# Tuning a nanobody against an XRE family antidote protein

The target is an XRE family plasmid maintenance system antidote protein from Burkholderiaceae.

Target sequence: MAQMFNPPHPGAALREDILPALGLSVTEAAEQLGVSRVALSRVLNEHAAISPEMALRLEAWLGVERGGRADVWLAEQRAYDLWQARQRGVSDVQRAPLEPEHA

Starting nanobody: EVQLVESGGGVVQPGGSLRLSCAASGFFLVLFTMSWVRQAPGKGPEWVSSIRELSKYKLYADSVKGRFTISRDNSKNTLYLQMNSLRPEDTALYYCARDDYYGSPGGFDVSSQGTLVTVSS

In silico complex, binder last:
């Protein structure tokens, strides 16, 4: 699998493609998903990650035959999160030794 | 009903262009990896291009890079393949396919019937 550069947040597909295709407001979709409007809005606006529970709700909501298996949502969320984290970087990490200490 | 219907094939001279379309019904294109595959006469199927689910990440076979462009119009639930600078070796039956949820790479669970593209003088 080739590495992705700047992968989009999976909430973008919900906001731009799925809700419009279904003709649903954020409020109607949140009701169908069994979540608060605020929780869904944060995902749609890319301010919250798709959690495992939300991924399962999306899968049940759409039906796997129309797409949106929970693991697909989570894989795309992971790719986004990892890319963003790489841009910030980490510090204060000491390389683990390759072999037991002898000196 | 899950269905893929392609169009846009035909006869074109070398150096010409064609655009193939693949309309999906019964599912959301954006939620699947979608691929174009071609099969030249007397040969096995050859992967041409894919567009990843939930993203705009596009992959191309080396033989078509820089000449072919895959795209997706989610509002029309339609996949496209723009083919430019066509060569005689691009002659093949072209079809679009949806990647299998649980299958191996290159495995498809839905495909179109195919449209013939002929590149000749």
């Amino acid at each position: 699998m080739a590495q992705m550069f700047n992968p989009p947040h999976p909430g973008a597909a919900l906001r731009e493609d799925i809700l419009p295709a279904l003709g649903l407001s954020v409020t109607e979709a949140a009701e169908q998903l069994g979540v608060s409007r605020v929780a869904l809005s944060r995902v749609l606006n890319e301010h919250a990650a798709i959690s495992p529970e939300m991924a399962l709700r999306l899968e049940a909501w759409l039906g796997v035959e129309r797409g949106g298996r929970a693991d697909v949502w989570l894989a795309e969320q992971r790719a986004y999160d990892l890319w963003q984290a790489r841009q910030r970087g980490v510090s204060d990490v000491q390389r683990a030794p390759l072999e037991p200490e002898h000196a | 009903e899950v269905q893929l219907v392609e169009s846009g094939g035909g006869v074109v001279q070398p150096g010409g262009s064609l655009r193939l379309s693949c309309a999906a019904s019964g599912f959301f294109l954006v939620l699947f990896t979608m691929s174009w595959v071609r099969q030249a006469p007397g040969k096995g199927p050859e992967w041409v291009s894919s567009i990843r689910e939930l993203s705009k990440y596009k992959l191309y076979a080396d033989s078509v890079k820089g000449r072919f462009t895959i795209s997706r119009d989610n509002s029309k639930n339609t996949l496209y393949l723009q083919m430019n600078s066509l060569r005689p070796e691009d002659t093949a039956l072209y079809y679009c396919a949806r990647d299998d949820y649980y299958g191996s790479p290159g495995g498809f669970d839905v495909s179109s019937q195919g449209t013939l593209v002929t590149v000749s003088s």

The target site combines hydrophobic residues (Pro10, Ala13, Ile18, Leu22, Val72, Trp73) with charged ones (Asp17, Arg66, Arg69, Asp71, Glu76). All of these lie in helices except Arg69, which sits in a loop.

Every structure and outcome here is a computer prediction, untested by experiment. Each step mutates the parent sequence, meaning the best design so far. Numbering is sequential along each chain, not an antibody scheme.

## Step 1: Phe28Leu

Binder Phe28 lies in CDR1, the first binding loop, and its contacts are unknown because the starting nanobody cannot be placed reliably. Is Phe28Leu likely to harm binding?

Result: No, it is predicted to be neutral, and the parent stays. Placement remains too uncertain to interpret.

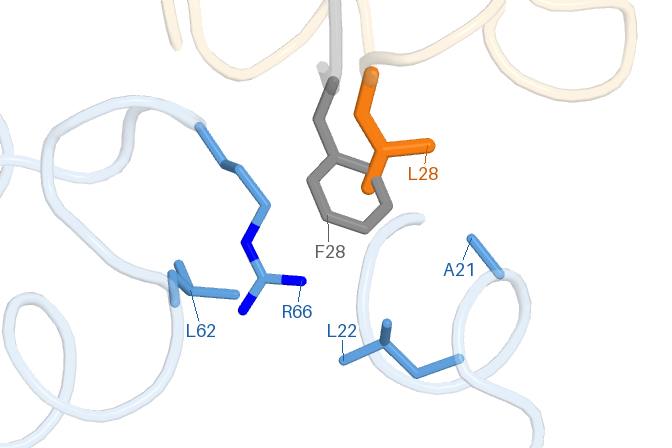
Phe28Leu, with the old side chain gray, the new one orange, and target Ala21, Leu22, Leu62 and Arg66 blue. Dashes in these pictures mark polar contacts in a single prediction; the description keeps to bonds found in a majority of the models.

## Step 2: Glu53Gln

Binder Glu53, in CDR2, likewise has no trustworthy contacts. Does Glu53Gln hurt or help?

Result: It helps predicted binding and is kept. Gln53 rests against target Val72 and Glu76, hydrogen bonding to the latter. Removing a negative charge probably relieves repulsion from Glu76.

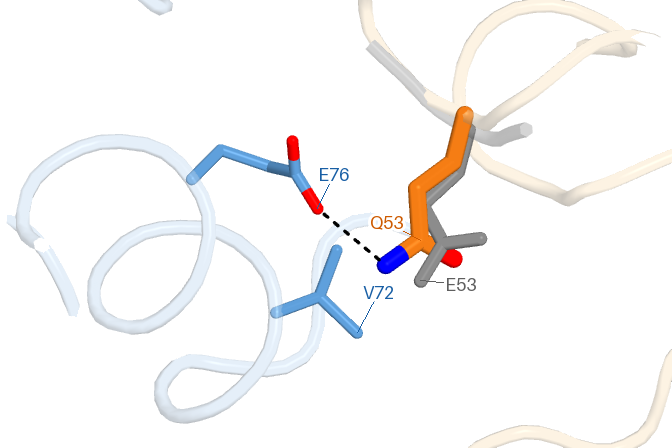
Glu53Gln beside target Val72 and Glu76.

## Step 3: Leu54Phe

Next door, binder Leu54 touches target Trp73 and Glu76. Is Leu54Phe bad news?

Result: No, the predicted gain is large, and it carries forward. Phe54 keeps those partners and adds target Pro10 and Ala13, suggesting that the ring fills this hydrophobic patch better. Binder Val30 also reaches Ala13, while Gln53 leaves target Val72.

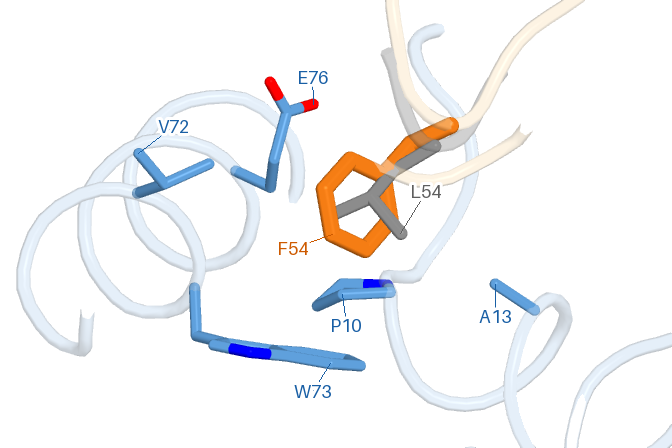
Leu54Phe among target Pro10, Ala13, Val72, Trp73 and Glu76.

## Step 4: Lys56Gly

Binder Lys56, in CDR2, makes no consistent target contact. Is Lys56Gly likely to be harmful?

Result: No, it is predicted to be beneficial and joins the parent sequence. Glycine finds no partner either, and binder Phe32 loses target Gly68, so contacts do not explain the gain. The loop may simply bend more easily.

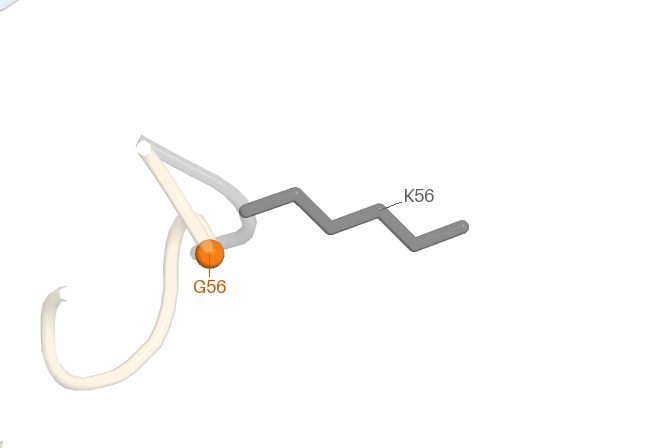
Lys56Gly, with no target residue close enough to draw.

## Step 5: Phe108Tyr

Binder Phe108, in CDR3, has no lasting target partner. Does Phe108Tyr hurt or help?

Result: Neither, by prediction, so the parent stands. The added hydroxyl engages nothing on the target.

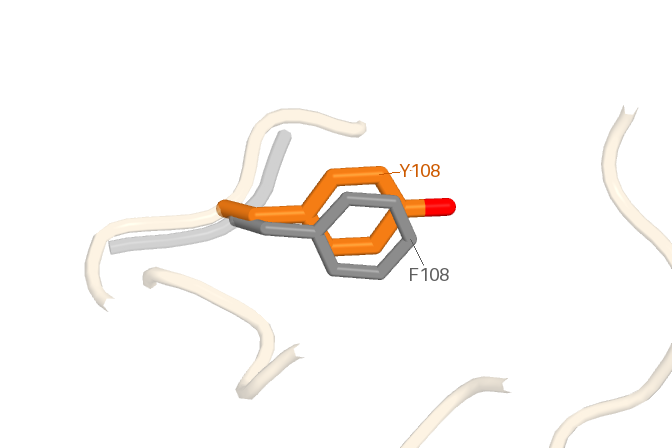
Phe108Tyr, with no target residue nearby.

## Step 6: Gly26Ser and Arg52Gln

In CDR1, Gly26 grazes target Glu65 and Arg66. In CDR2, Arg52 touches target Met4 and forms a salt bridge with Glu76. Are Gly26Ser and Arg52Gln together bad news?

Result: Neither good nor bad in the model, and they are dropped. Ser26 grazes the same residues, Gln52 loses its partners, and binder Phe32 regains target Gly68. The bridge may be dispensable, or its loss offset.

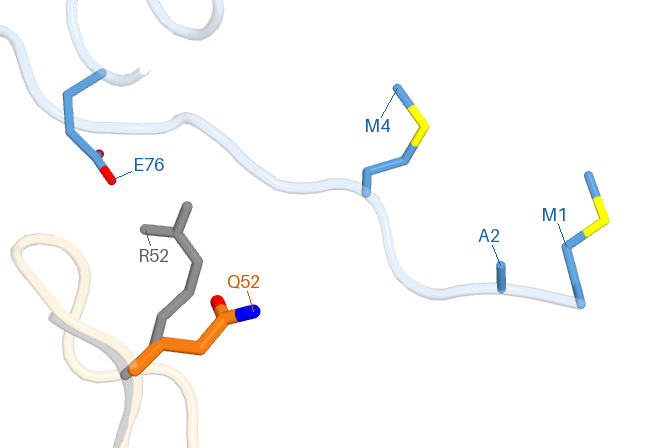
Arg52Gln near target Met1, Ala2, Met4 and Glu76.

## Step 7: Phe54Leu

Binder Phe54 contacts target Pro10, Ala13, Trp73 and Glu76. Is Phe54Leu likely to harm binding?

Result: Yes, it is predicted to be harmful, so Phe54 stays. Leucine loses Pro10 and Ala13, and binder Val30 leaves target Ala13 and Asp17. Binder Gln53 settles against target Val72 and Glu76, apparently without making up the loss.

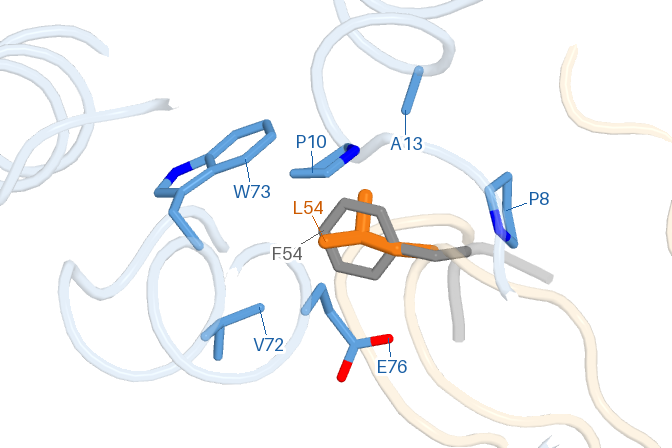
Phe54Leu facing target Pro10, Ala13, Trp73 and Glu76.

## Step 8: Gln53His

Binder Gln53 hydrogen bonds to target Glu76. Does Gln53His hurt or help?

Result: Neither, as modelled, and glutamine remains. Histidine keeps the bond and leans on Glu76, suggesting that either hydrogen bond donor serves.

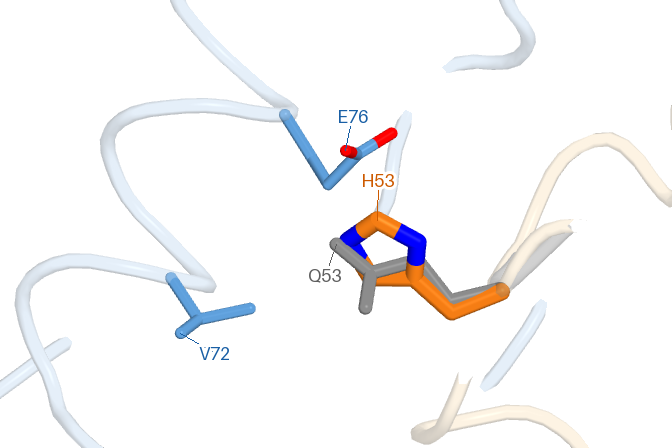
Gln53His beside target Val72 and Glu76.

## Step 9: Phe54Trp

Binder Phe54 still spans target Pro10, Ala13, Trp73 and Glu76. Is Phe54Trp bad news?

Result: Yes, predicted binding is far worse, and it is discarded. Tryptophan adds target Pro8, but binder Phe28 loses target Ala21, binder Phe32 loses target Arg66, and binder Arg52 loses its salt bridge. The bulkier ring may push the nanobody out of position.

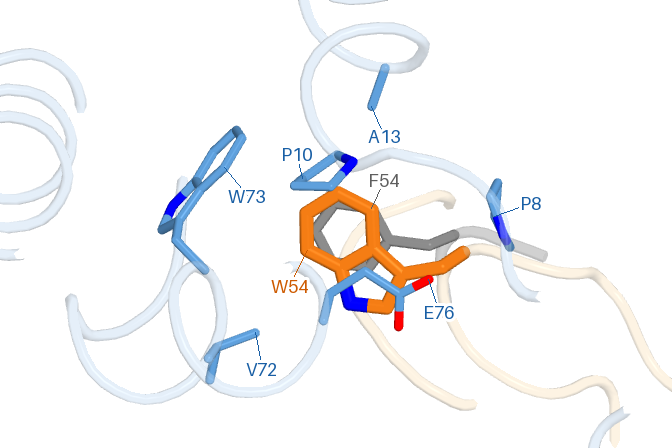
Phe54Trp among target Pro8, Pro10, Ala13, Trp73 and Glu76.

## Step 10: Tyr57Phe

Binder Tyr57, in CDR2, has no stable target contact. Is Tyr57Phe likely to be harmful?

Result: No, the prediction is neutral, leaving the parent unchanged. Phenylalanine is equally unengaged, so the hydroxyl seems unimportant.

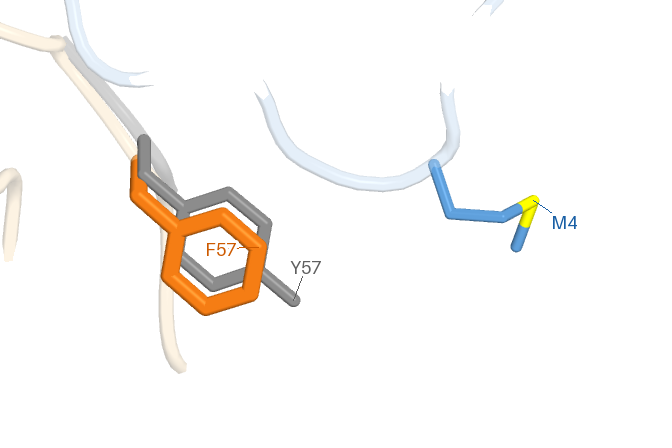
Tyr57Phe near target Met4.

## Step 11: Phe32Glu and Gly107Asp

In CDR1, Phe32 lies against target Arg66, while Gly107 in CDR3 has no regular partner. Do Phe32Glu and Gly107Asp hurt or help?

Result: They help predicted binding, and both are kept. Glu32 forms a salt bridge with target Arg69, Asp107 stays unengaged, and binder Gln53 regains target Val72. The charge pair is a plausible cause, but neither mutation is tested alone.

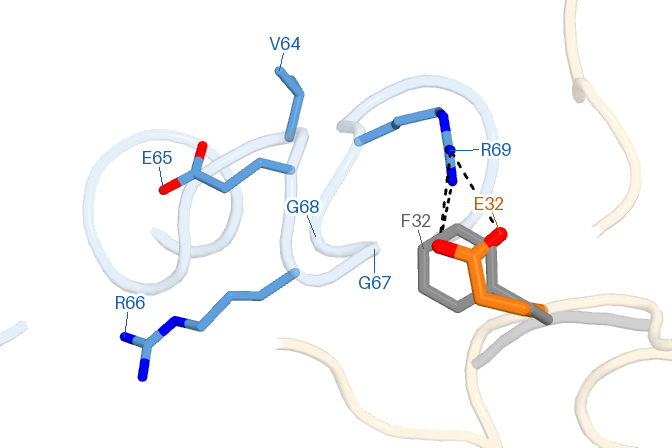
Phe32Glu beside target residues Val64 through Arg69.

## Step 12: Phe28Tyr

Binder Phe28 nestles among target Ile18, Ala21, Leu22, Leu62 and Arg66, its backbone hydrogen bonded to that of Arg66. Is Phe28Tyr bad news?

Result: No, computed binding is about the same, and Phe28 stays. Tyrosine keeps the backbone bond and adds a hydrogen bond to Arg66 but loses Leu22 and Leu62, perhaps an even trade.

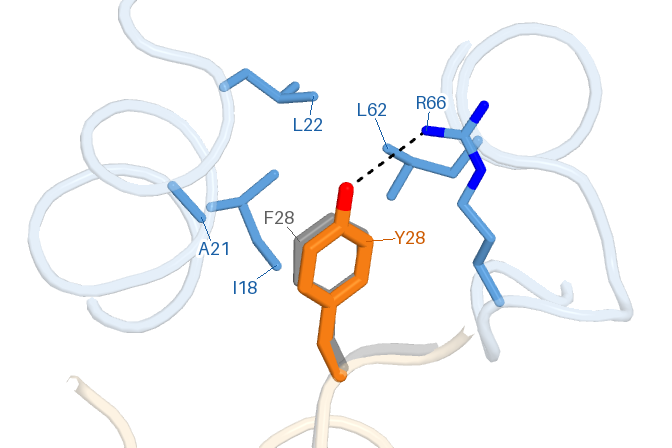
Phe28Tyr among target Ile18, Ala21, Leu22, Leu62 and Arg66.

## Step 13: Tyr101Asp

Binder Tyr101, in CDR3, covers target Arg69, Asp71 and Val72. Is Tyr101Asp likely to harm binding?

Result: Yes, harm is predicted, so it is dropped. Aspartate only brushes Arg69 and Val72. Binder Glu32 loses its salt bridge, and binder Phe28 and Gln53 lose target Leu62 and Val72 respectively. The short acid probably covers too little surface and may repel Asp71.

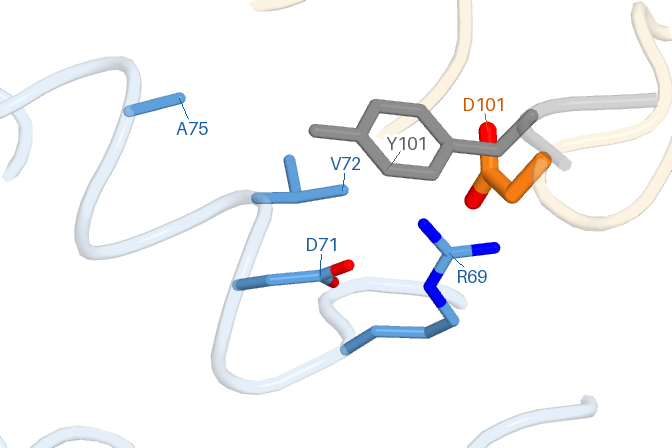
Tyr101Asp near target Arg69, Asp71, Val72 and Ala75.

## Step 14: Glu32Val and Gly56Asp

Binder Glu32 pairs with target Arg69, while binder Gly56 has no persistent contact. Do Glu32Val and Gly56Asp hurt or help?

Result: They hurt predicted binding and are rejected. Val32 merely skims target Gly67, and Asp56 finds no partner. Binder Phe28 loses target Ala21 and Leu62, while target Asp17 trades binder Val30 for a hydrogen bond with binder Asn74. The lost bridge, the lost glycine or both could be responsible.

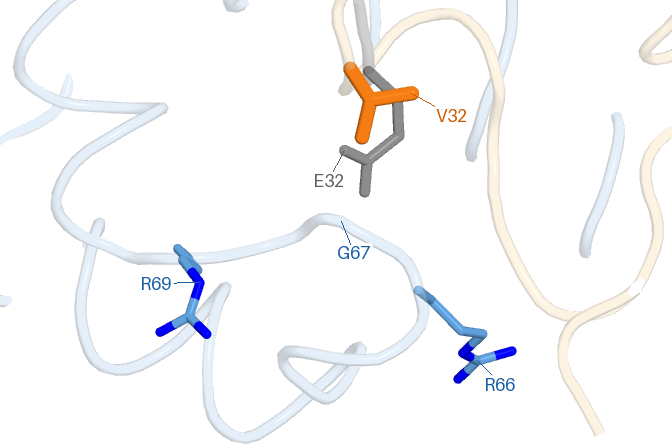
Glu32Val near target Arg66, Gly67 and Arg69.

## Step 15: Phe54Ile and Tyr102Gln

Binder Phe54 now touches target Pro10, Ala13, Val72, Trp73 and Glu76. In CDR3, Tyr102 meets target Arg69 and Asp71, hydrogen bonding to the latter. Are Phe54Ile and Tyr102Gln bad news?

Result: Yes, modelled binding worsens, and the parent stays. Ile54 loses Val72, and Gln102 disengages. Binder Phe28 and Val30 lose target Ala21 and Ala13 respectively, though binder Gln53 leans onto Glu76. Losing either ring could explain the decline.

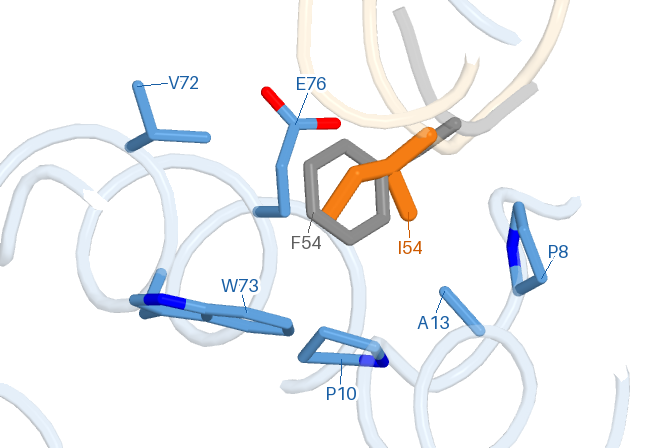
Phe54Ile among target Pro10, Ala13, Val72, Trp73 and Glu76.

## Step 16: Tyr57Leu

Binder Tyr57 now grazes target Ala2 and Gln3. Is Tyr57Leu likely to be harmful?

Result: No, it is predicted to be neutral and is not adopted. Leucine brushes only Ala2, consistent with a tolerant position at the rim.

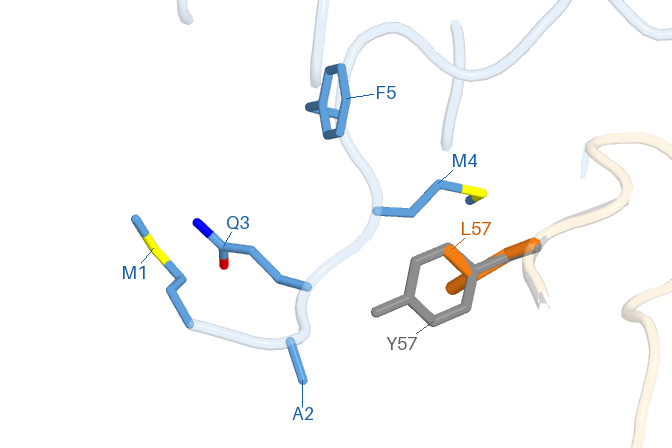
Tyr57Leu near target residues Met1 through Phe5.

## Step 17: Phe54Leu and Gly56Lys

Binder Phe54 covers target Pro10, Ala13, Val72, Trp73 and Glu76, while binder Gly56 remains unengaged. Do Phe54Leu and Gly56Lys hurt or help?

Result: They hurt predicted binding greatly, and neither is kept. Leu54 loses Pro10 and Ala13, and Lys56 gains no partner. Binder Phe28 and Val30 also shed contacts, although binder Gln53 and Asn74 gain some. Steps 3, 4 and 7 suggest that both reversions contribute.

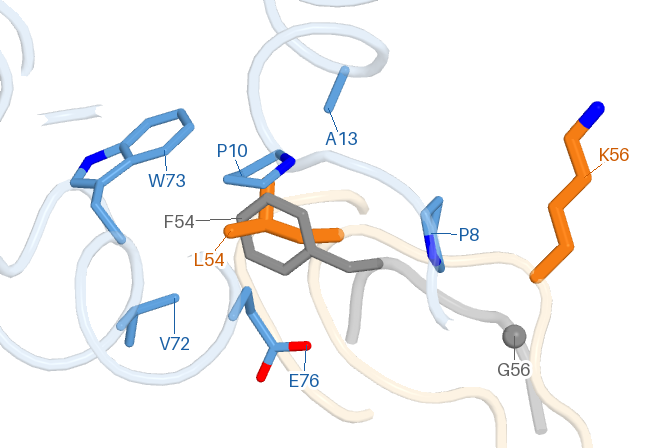
Phe54Leu and Gly56Lys, with target Pro10, Ala13, Val72, Trp73 and Glu76.

## The final design

The best design comes from step 11 and carries Phe32Glu, Glu53Gln, Leu54Phe, Lys56Gly and Gly107Asp. Its predicted binding is far better than the start's, and its interface is modelled with confidence.

Final sequence: EVQLVESGGGVVQPGGSLRLSCAASGFFLVLETMSWVRQAPGKGPEWVSSIRQFSGYKLYADSVKGRFTISRDNSKNTLYLQMNSLRPEDTALYYCARDDYYGSPGDFDVSSQGTLVTVSS

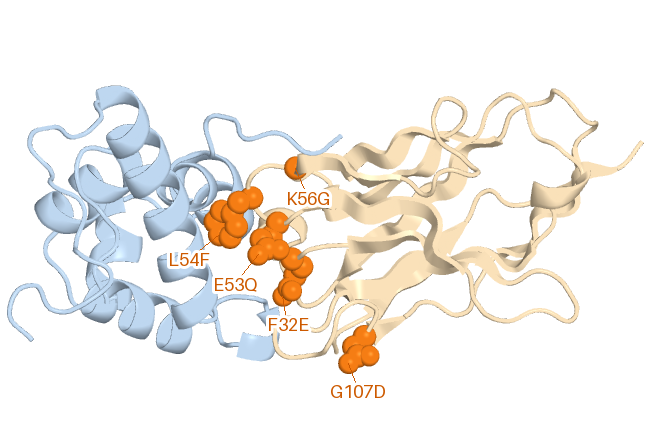
The final complex, with the target pale blue, the binder pale orange and mutated side chains as orange spheres.

## What this target wants

In CDR2, the predictions favor phenylalanine at 54, reaching from target Trp73 to Pro10 and Ala13. They also favor glutamine or histidine at 53, facing target Glu76, and glycine over lysine at 56.

In CDR1, phenylalanine or tyrosine at 28 suits the patch around target Ile18 and Ala21, with binder Val30 and Leu31 extending the hydrophobic surface. Glutamate at 32 pairs with target Arg69, though its predicted benefit is seen only alongside binder Asp107. In CDR3, tyrosines at 101 and 102 cover target Arg69 and Asp71, with cleaner evidence for 101.

The predictions argue against glutamate at 53, aspartate at 101, and both leucine and tryptophan at 54, where fit appears to matter more than size. The substitutions tried at 57 and 108 make little difference.